User: An arginine near the N terminus stands out at this site on a putative pterin-4-alpha-carbinolamine dehydratase from Actinomycetes, beside helices mixing leucines with charged residues.

The target is: MSLRTPLTSESVTERLGDTGWSGDTAEISRTYAVEYDTAIRIVAEVGVAAIELEHRPDIDIRWDRLRFAMTTHTAGDVVTELDFALAERINEIARRHGAQAVS

The starting nanobody, numbered sequentially along its chain, is: QVQLQESGGGLVEAGGSLRLSCLGSGLFSSVFLVGWFRQAPGKEREFVASIWRSSPVTNYADSVKGRFTISRDNAKNTVYLQMSSLKPEDTAVYYCAGAARGEEDVWGQGTQVTVSS

This is the structural model for those sequences.
Amino acid sequence: MSLRTPLTSESVTERLGDTGWSGDTAEISRTYAVEYDTAIRIVAEVGVAAIELEHRPDIDIRWDRLRFAMTTHTAGDVVTELDFALAERINEIARRHGAQAVS
Amino acid sequence: QVQLQESGGGLVEAGGSLRLSCLGSGLFSSVFLVGWFRQAPGKEREFVASIWRSSPVTNYADSVKGRFTISRDNAKNTVYLQMSSLKPEDTAVYYCAGAARGEEDVWGQGTQVTVSS
Repeated sequence: MSLRTPLTSESVTERLGDTGWSGDTAEISRTYAVEYDTAIRIVAEVGVAAIELEHRPDIDIRWDRLRFAMTTHTAGDVVTELDFALAERINEIARRHGAQAVS
Repeated sequence: QVQLQESGGGLVEAGGSLRLSCLGSGLFSSVFLVGWFRQAPGKEREFVASIWRSSPVTNYADSVKGRFTISRDNAKNTVYLQMSSLKPEDTAVYYCAGAARGEEDVWGQGTQVTVSS
């Protein structure tokens, strides 16, 4: 097992509860309620982290909702430790900007 | 071109503490995320903790939360795992691994931790 190795269903379940994220072995996600301008600032910071890790989430901004979703495509479209590392980084960034998780 | 070397393993009594070190050499600046993993006899290797090199953000497996602390000293190219309140179930070979840009994960050779009851 490595940082890029597919996680088991059991491991994903544990880590979802830990991070507050939702999903399964195929994809993890989280949605925030946040004003559009703040969402842009969050995405800018998340983008820098994703570039550093070479690991990019799907990002959706729709009015007052910001959604991140992640999987590791190079591991066969399955969730890995990299997805959870980025998830915790997103949690910290969103918290600093006052975004409230809604799912 | 990145090499990782674990140290600090050994035999310790239950309830005790141990600090593991992961020393990076070569192009360690290219490693953005360092993780600790462990493999107990007869079990698959499992995640323990990870830390970003450029951020204080950490991750922990549920089984070690509150007992283990991952930290880093970038000036020394070293990542630490401080283990406290050790249990026999923590007995395993501990590995550090690094995610580097454009490369496969880098692994150390492992260090044995044995917790006696």

Advisor: All structures and binding outcomes here are computed predictions, not assay measurements. Each variant is compared with the parent sequence, meaning the best design so far.

User: Binder Phe32, in CDR1, rests against target Glu52. Is binding predicted to be tighter or looser after Phe32 to Pro?

Advisor: Much tighter, and this becomes the parent sequence. Proline keeps Glu52 and adds target Leu53, while binder Glu103 gains contacts with target Arg4 and Thr74. The compact ring may fix CDR1 in a shape that fits the helix.

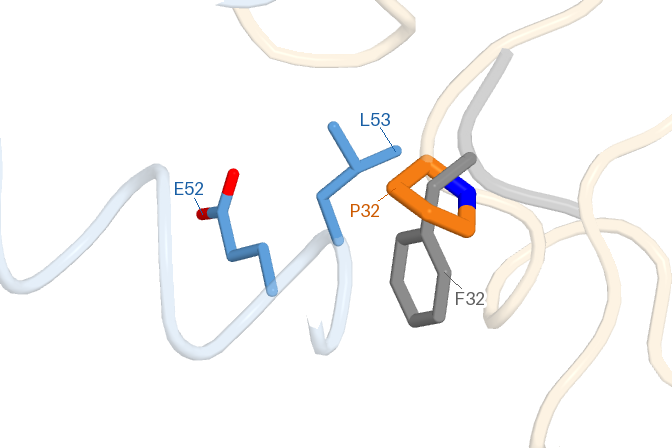
Phe32 to Pro beside Glu52 and Leu53, with the old side chain gray, the new one orange and target residues blue. The close-ups each come from a single predicted structure, whose polar contacts are dashed; a bond that most other predictions lack is treated as absent in the text.

User: In CDR3, Gly102's backbone hydrogen-bonds to target Arg4 and Glu54, while Asp105 contacts target Leu3 and salt-bridges Arg4. Is the variant with Gly102 to Glu and Asp105 to Lys worse at binding?

Advisor: Yes, it is predicted to be far worse. Neither new residue keeps a steady contact. Each puts a like charge near a former partner, so either could be responsible.

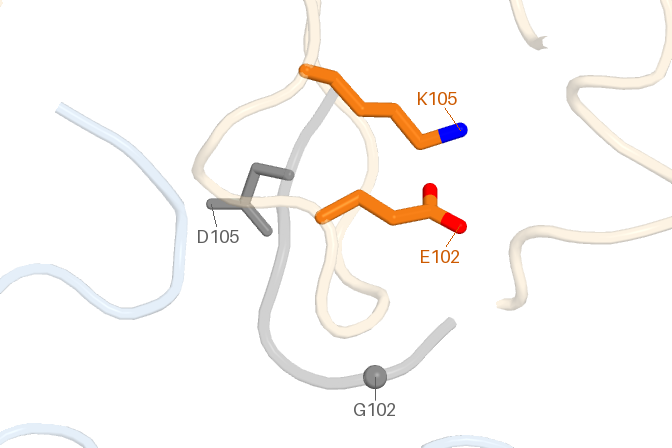
Gly102 to Glu and Asp105 to Lys, with the old binder laid onto the new pose and no target residue close enough to draw.

User: In CDR2, Trp52 lies against target Ala49, Leu53, Ala85, Leu86 and Arg89 and hydrogen-bonds to Ala85's backbone. Asn59 contacts target Phe84 and Glu88. Should Trp52 to Leu with Asn59 to Tyr be considered a downgrade?

Advisor: Yes, a large predicted downgrade, with no reliable binding arrangement. Leucine lacks tryptophan's broad surface and hydrogen-bond donor, a plausible cause, though the tyrosine may also contribute.

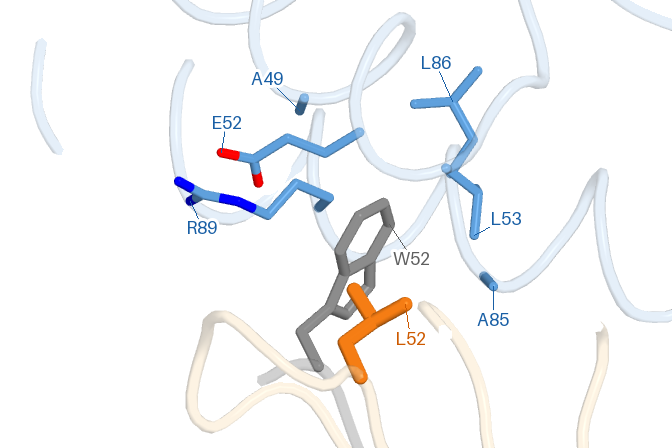
Trp52 to Leu among target Ala49, Leu53, Ala85, Leu86 and Arg89.

User: Binder Pro32 sits against target Glu52 and Leu53. Could Pro32 to Ile give a tighter hold?

Advisor: No, the modelled hold is looser. Isoleucine touches both residues, but binder Glu103 loses target Thr74. Proline's advantage may therefore lie in backbone shape more than hydrophobic contact.

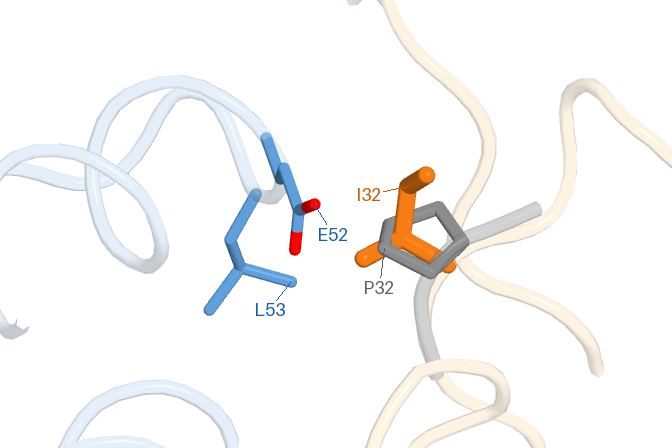
Pro32 to Ile beside target Glu52 and Leu53.

User: Glu104 in CDR3 only grazes target Arg4. Tighter or looser binding after Glu104 to Ser?

Advisor: Neither, really, in the prediction, so the parent sequence stays. Serine's backbone hydrogen-bonds to Arg4, but lost contacts with target Leu3 and Thr74 may offset that.

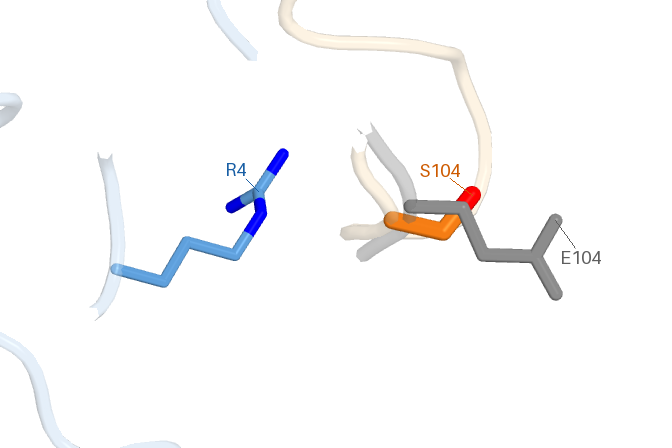
Glu104 to Ser near target Arg4.

User: Gly98, at the base of CDR3, brushes target Leu3. Is the Gly98 to Pro variant worse at binding?

Advisor: Yes, it is predicted to be worse. Proline makes no lasting contact, and binder Glu103 and Asp105 lose hydrogen bonds to target Arg4 and Leu3, respectively. Restricting the backbone here probably displaces the loop.

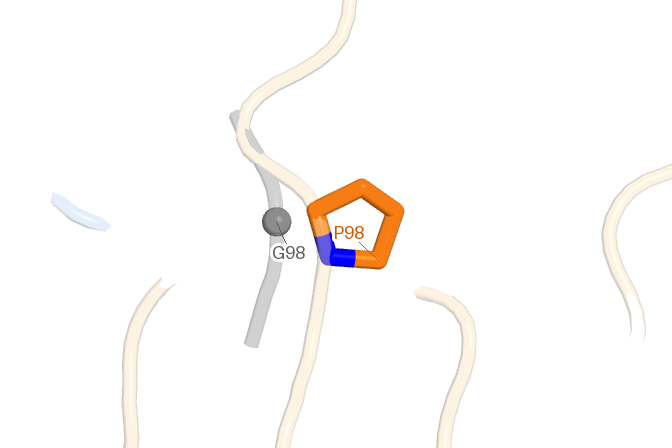
Gly98 to Pro, with no target residue close enough to draw.

User: Ser55 in CDR2 touches target Arg89, and binder Glu104 still just grazes Arg4. Is Ser55 to Met with Glu104 to Ser a downgrade?

Advisor: No, a predicted upgrade, and both mutations enter the parent sequence. Met55 reaches target Glu92 as well as Arg89, and Ser104's backbone bonds to Arg4. Since Ser104 alone is neutral, methionine probably supplies the gain by lying along those side chains' nonpolar stems.

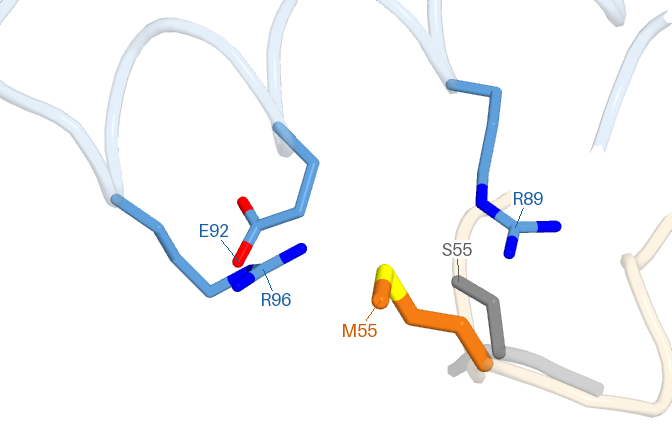
Ser55 to Met near target Arg89, Glu92 and Arg96.

User: Binder Glu103 hydrogen-bonds through its backbone to target Arg4 and Glu54. Could Glu103 to Asp tighten the hold?

Advisor: No, the computed hold stays similar, and the parent sequence is unchanged. Aspartate gains a salt bridge to Arg4 but loses the Glu54 bond and sits near its negative charge. These effects may cancel.

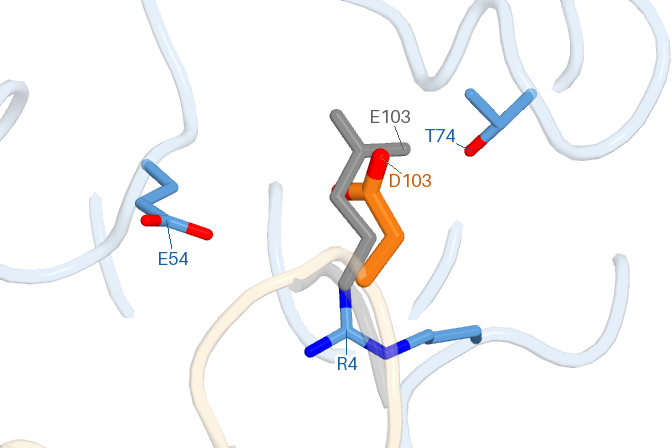
Glu103 to Asp among target Arg4, Glu54 and Thr74.

User: Ala100 in CDR3 hardly reaches target Arg4 and Glu54, both bonded by Glu103. Tighter or looser after Ala100 to Leu with Glu103 to Asp?

Advisor: Tighter, by prediction, and both are carried forward. Leu100's backbone bonds to Arg4, while Asp103 salt-bridges Arg4 and hydrogen-bonds to target Thr74. Asp103 alone is neutral, so leucine may help by positioning the loop to use it.

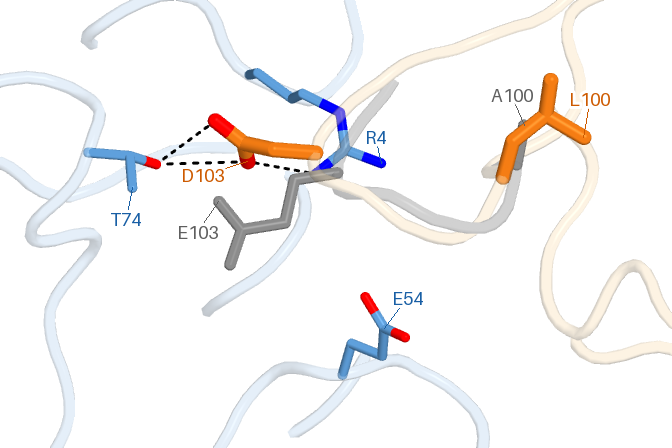
Ala100 to Leu and Glu103 to Asp near target Arg4, Glu54 and Thr74.

User: Binder Gly102 now bonds to target Glu54, and Asp105 salt-bridges Arg4. Is the variant with Gly102 to Phe and Asp105 to Arg worse?

Advisor: Yes, far worse in the prediction, which finds no dependable placement. A bulky ring could distort the loop, and arginine could repel Arg4, but their effects cannot be separated.

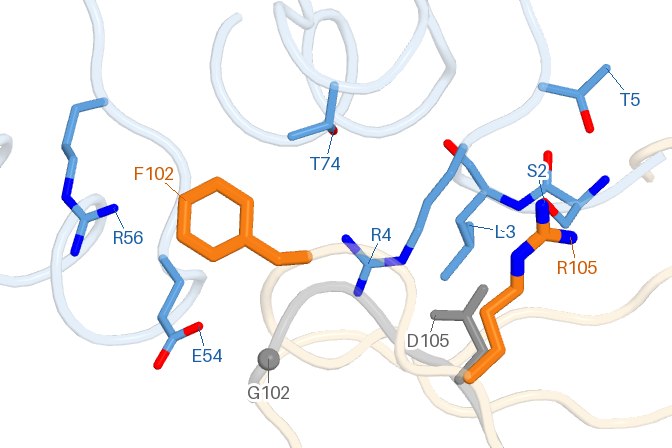
Gly102 to Phe and Asp105 to Arg, laid onto the earlier design's pose near target Leu3, Arg4, Glu54 and Thr74.

User: Binder Asn59 now hydrogen-bonds to target Arg15 and touches Glu88. Should Asn59 to Ala count as a downgrade?

Advisor: Yes, a predicted downgrade. Alanine scarcely reaches either residue, suggesting that this position benefits from asparagine's reach and polar amide.

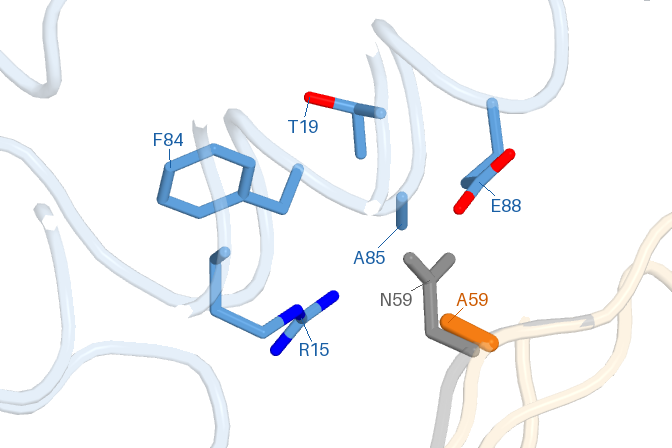
Asn59 to Ala near target Arg15, Phe84 and Glu88.

User: Arg101 in CDR3 lies against target Glu54 and forms a salt bridge with it. Could Arg101 to Asn give a tighter hold?

Advisor: No, a much looser one is expected. Asparagine still touches Glu54 but cannot pair with its charge, and binder Asp103 loses its bridge to target Arg4. Arg101 probably anchors the wider loop.

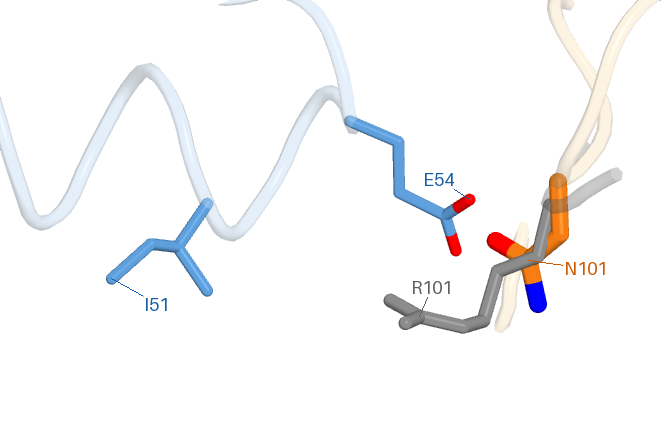
Arg101 to Asn beside target Ile51 and Glu54.

User: In CDR1, Pro32 meets target Glu52 and Leu53, while Leu33 nestles against target Leu3, Leu53 and Ala85. Tighter or looser after Pro32 to His with Leu33 to Lys?

Advisor: Much looser, as modelled, and the binder's position is uncertain. Burying lysine's charge in that hydrophobic patch is likely costly, though losing proline may matter too.

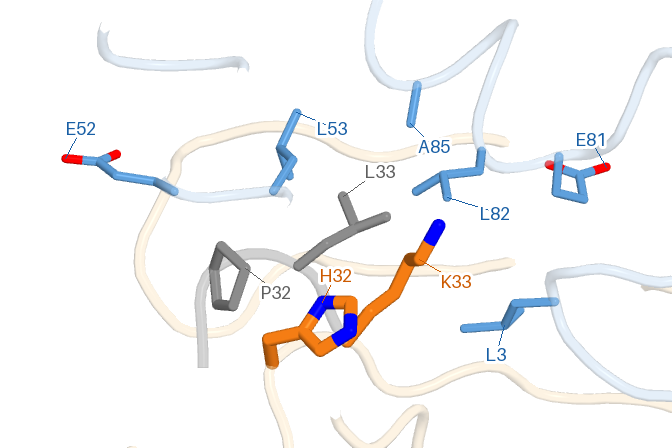
Pro32 to His and Leu33 to Lys near target Leu3, Glu52, Leu53 and Ala85.

User: Binder Pro32 contacts target Glu52 and Leu53, and Gly102's backbone bonds to Glu54. Is the variant with Pro32 to Ile and Gly102 to Trp worse?

Advisor: Yes, it is predicted to be far worse. Ile32 keeps both contacts, but Trp102 only skims Glu54, and binder Trp52 loses its packing against target Ala85. Isoleucine alone hurts an earlier parent sequence less, so tryptophan probably adds to the damage.

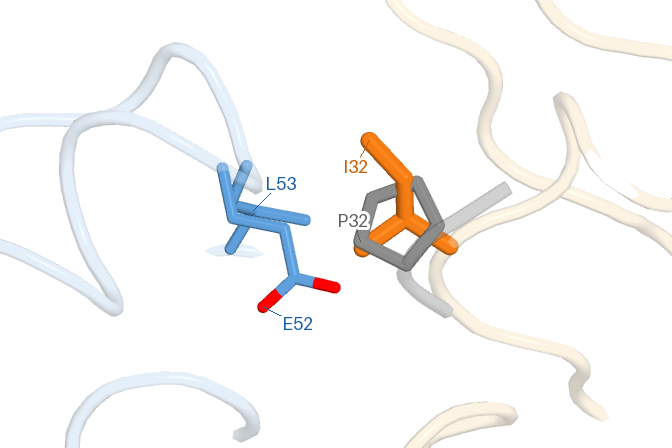
Pro32 to Ile beside target Glu52 and Leu53.

User: Binder Leu33 covers target Leu3, Leu53 and Ala85, and Asn59 meets Arg15 and Glu88. Is Leu33 to Gln with Asn59 to Thr a downgrade?

Advisor: Yes, a large predicted downgrade, with no trustworthy docking. Glutamine brings polarity to a hydrophobic patch, and threonine may be too short for Arg15. Either could account for it.

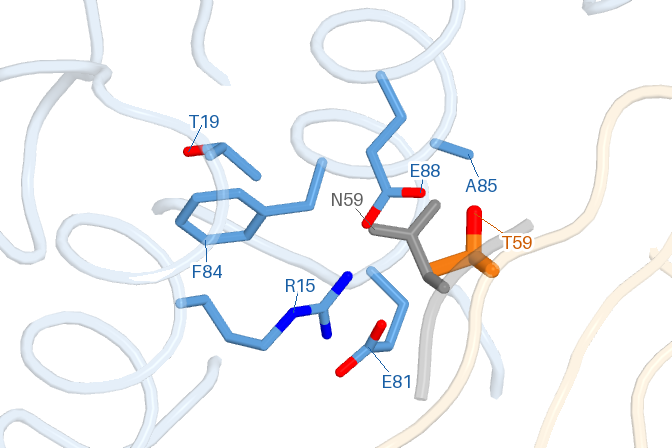
Asn59 to Thr near target Arg15, Phe84 and Glu88.

User: Given binder Pro32's contacts with target Glu52 and Leu53, could Pro32 to Trp tighten the hold?

Advisor: No, the predicted hold is far looser, and no convincing complex emerges. Tryptophan may be too large here, and it also gives up proline's backbone constraint.

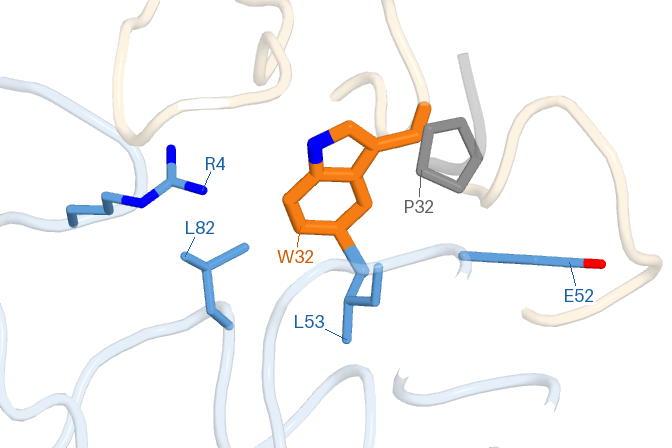
Pro32 to Trp near target Arg4, Glu52, Leu53 and Leu82.

User: Ser54 in CDR2 hydrogen-bonds to target Arg89, and binder Leu100's backbone to Arg4. Tighter or looser after Ser54 to Asn with Leu100 to Phe?

Advisor: Much looser, the prediction says. Asn54 bonds to target Glu52 as well as Arg89, but Phe100 loses the Arg4 bond and binder Arg101 lets go of target Glu54. That hints at the ring disturbing CDR3, though neither mutation is tested alone.

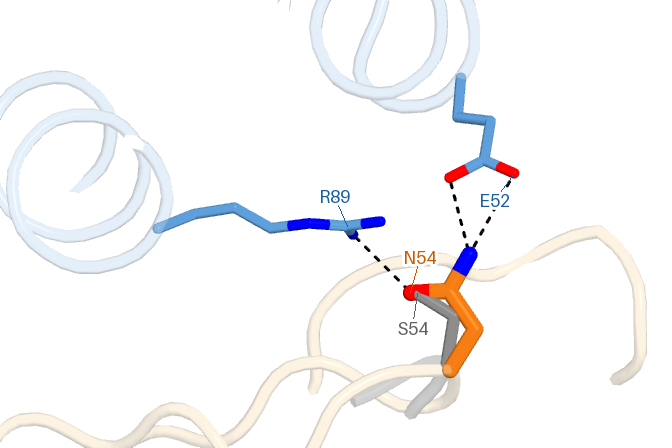
Ser54 to Asn near target Glu52 and Arg89.

User: Binder Pro32 touches target Glu52 and Leu53, while Ala99 in CDR3 lightly brushes Leu3, Arg4 and Leu53. Is the variant with Pro32 to Ile and Ala99 to Thr worse?

Advisor: Yes, far worse by prediction. Ile32 retains its contacts and Thr99 remains marginal, while hydrogen bonds to target Met1, Thr74 and Arg89 disappear. Threonine may compound the loss of proline, but the local contacts explain little.

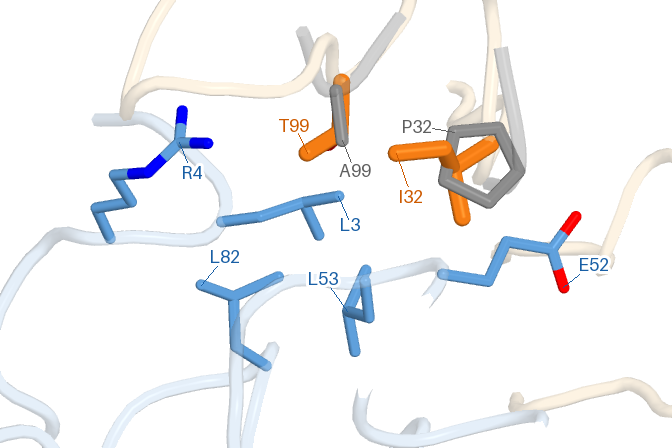
Pro32 to Ile and Ala99 to Thr near target Leu3, Arg4, Glu52 and Leu53.

User: Binder Pro32 rests on target Glu52 and Leu53, and Ser104's backbone bonds to Arg4. Should Pro32 to Phe with Ser104 to Tyr count as a downgrade?

Advisor: Yes, a large predicted downgrade, without a credible binding geometry. Restoring phenylalanine undoes a large gain, which may be explanation enough. Tyrosine's share is unknown.

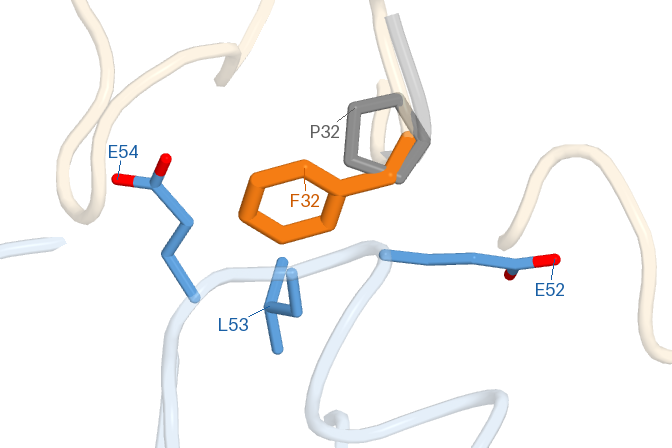
Pro32 to Phe, laid onto the earlier design's pose near target Glu52, Leu53 and Glu54.

User: Which design comes out best, and what does this target want?

Advisor: The best carries Pro32, Met55, Leu100, Asp103 and Ser104. It is predicted to bind far better than the start, with a confidently modelled interface.

Its sequence is: QVQLQESGGGLVEAGGSLRLSCLGSGLFSSVPLVGWFRQAPGKEREFVASIWRSMPVTNYADSVKGRFTISRDNAKNTVYLQMSSLKPEDTAVYYCAGALRGDSDVWGQGTQVTVSS

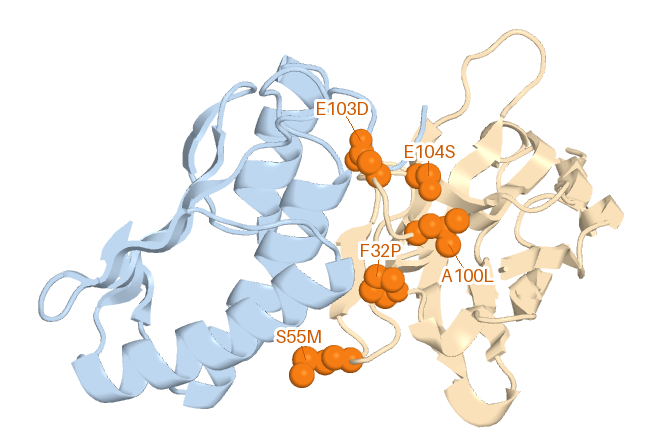
The whole final complex, with the target pale blue, the binder pale orange and side chains that differ from the start as orange spheres.

The predictions favor a hydrophobic core, with binder Leu33 and Trp52 covering the patch around target Leu53 and Ala85, and compact, rigid Pro32 alongside. They favor long, nonpolar Met55 against target Arg89 and Glu92, and polar Asn59 facing Arg15. In CDR3, they favor complementary charges: Arg101 for target Glu54, and Asp103 and Asp105 for Arg4, supported by backbone bonds from Leu100, Gly102 and Ser104.

They disfavor replacing binder Pro32, stiffening Gly98, trimming Asn59 or removing Arg101's charge. On evidence from paired mutations only, they also argue against polar residues at binder position 33, a smaller side chain at 52, aromatic bulk at 100, replacing Gly102 and positive charge at 105.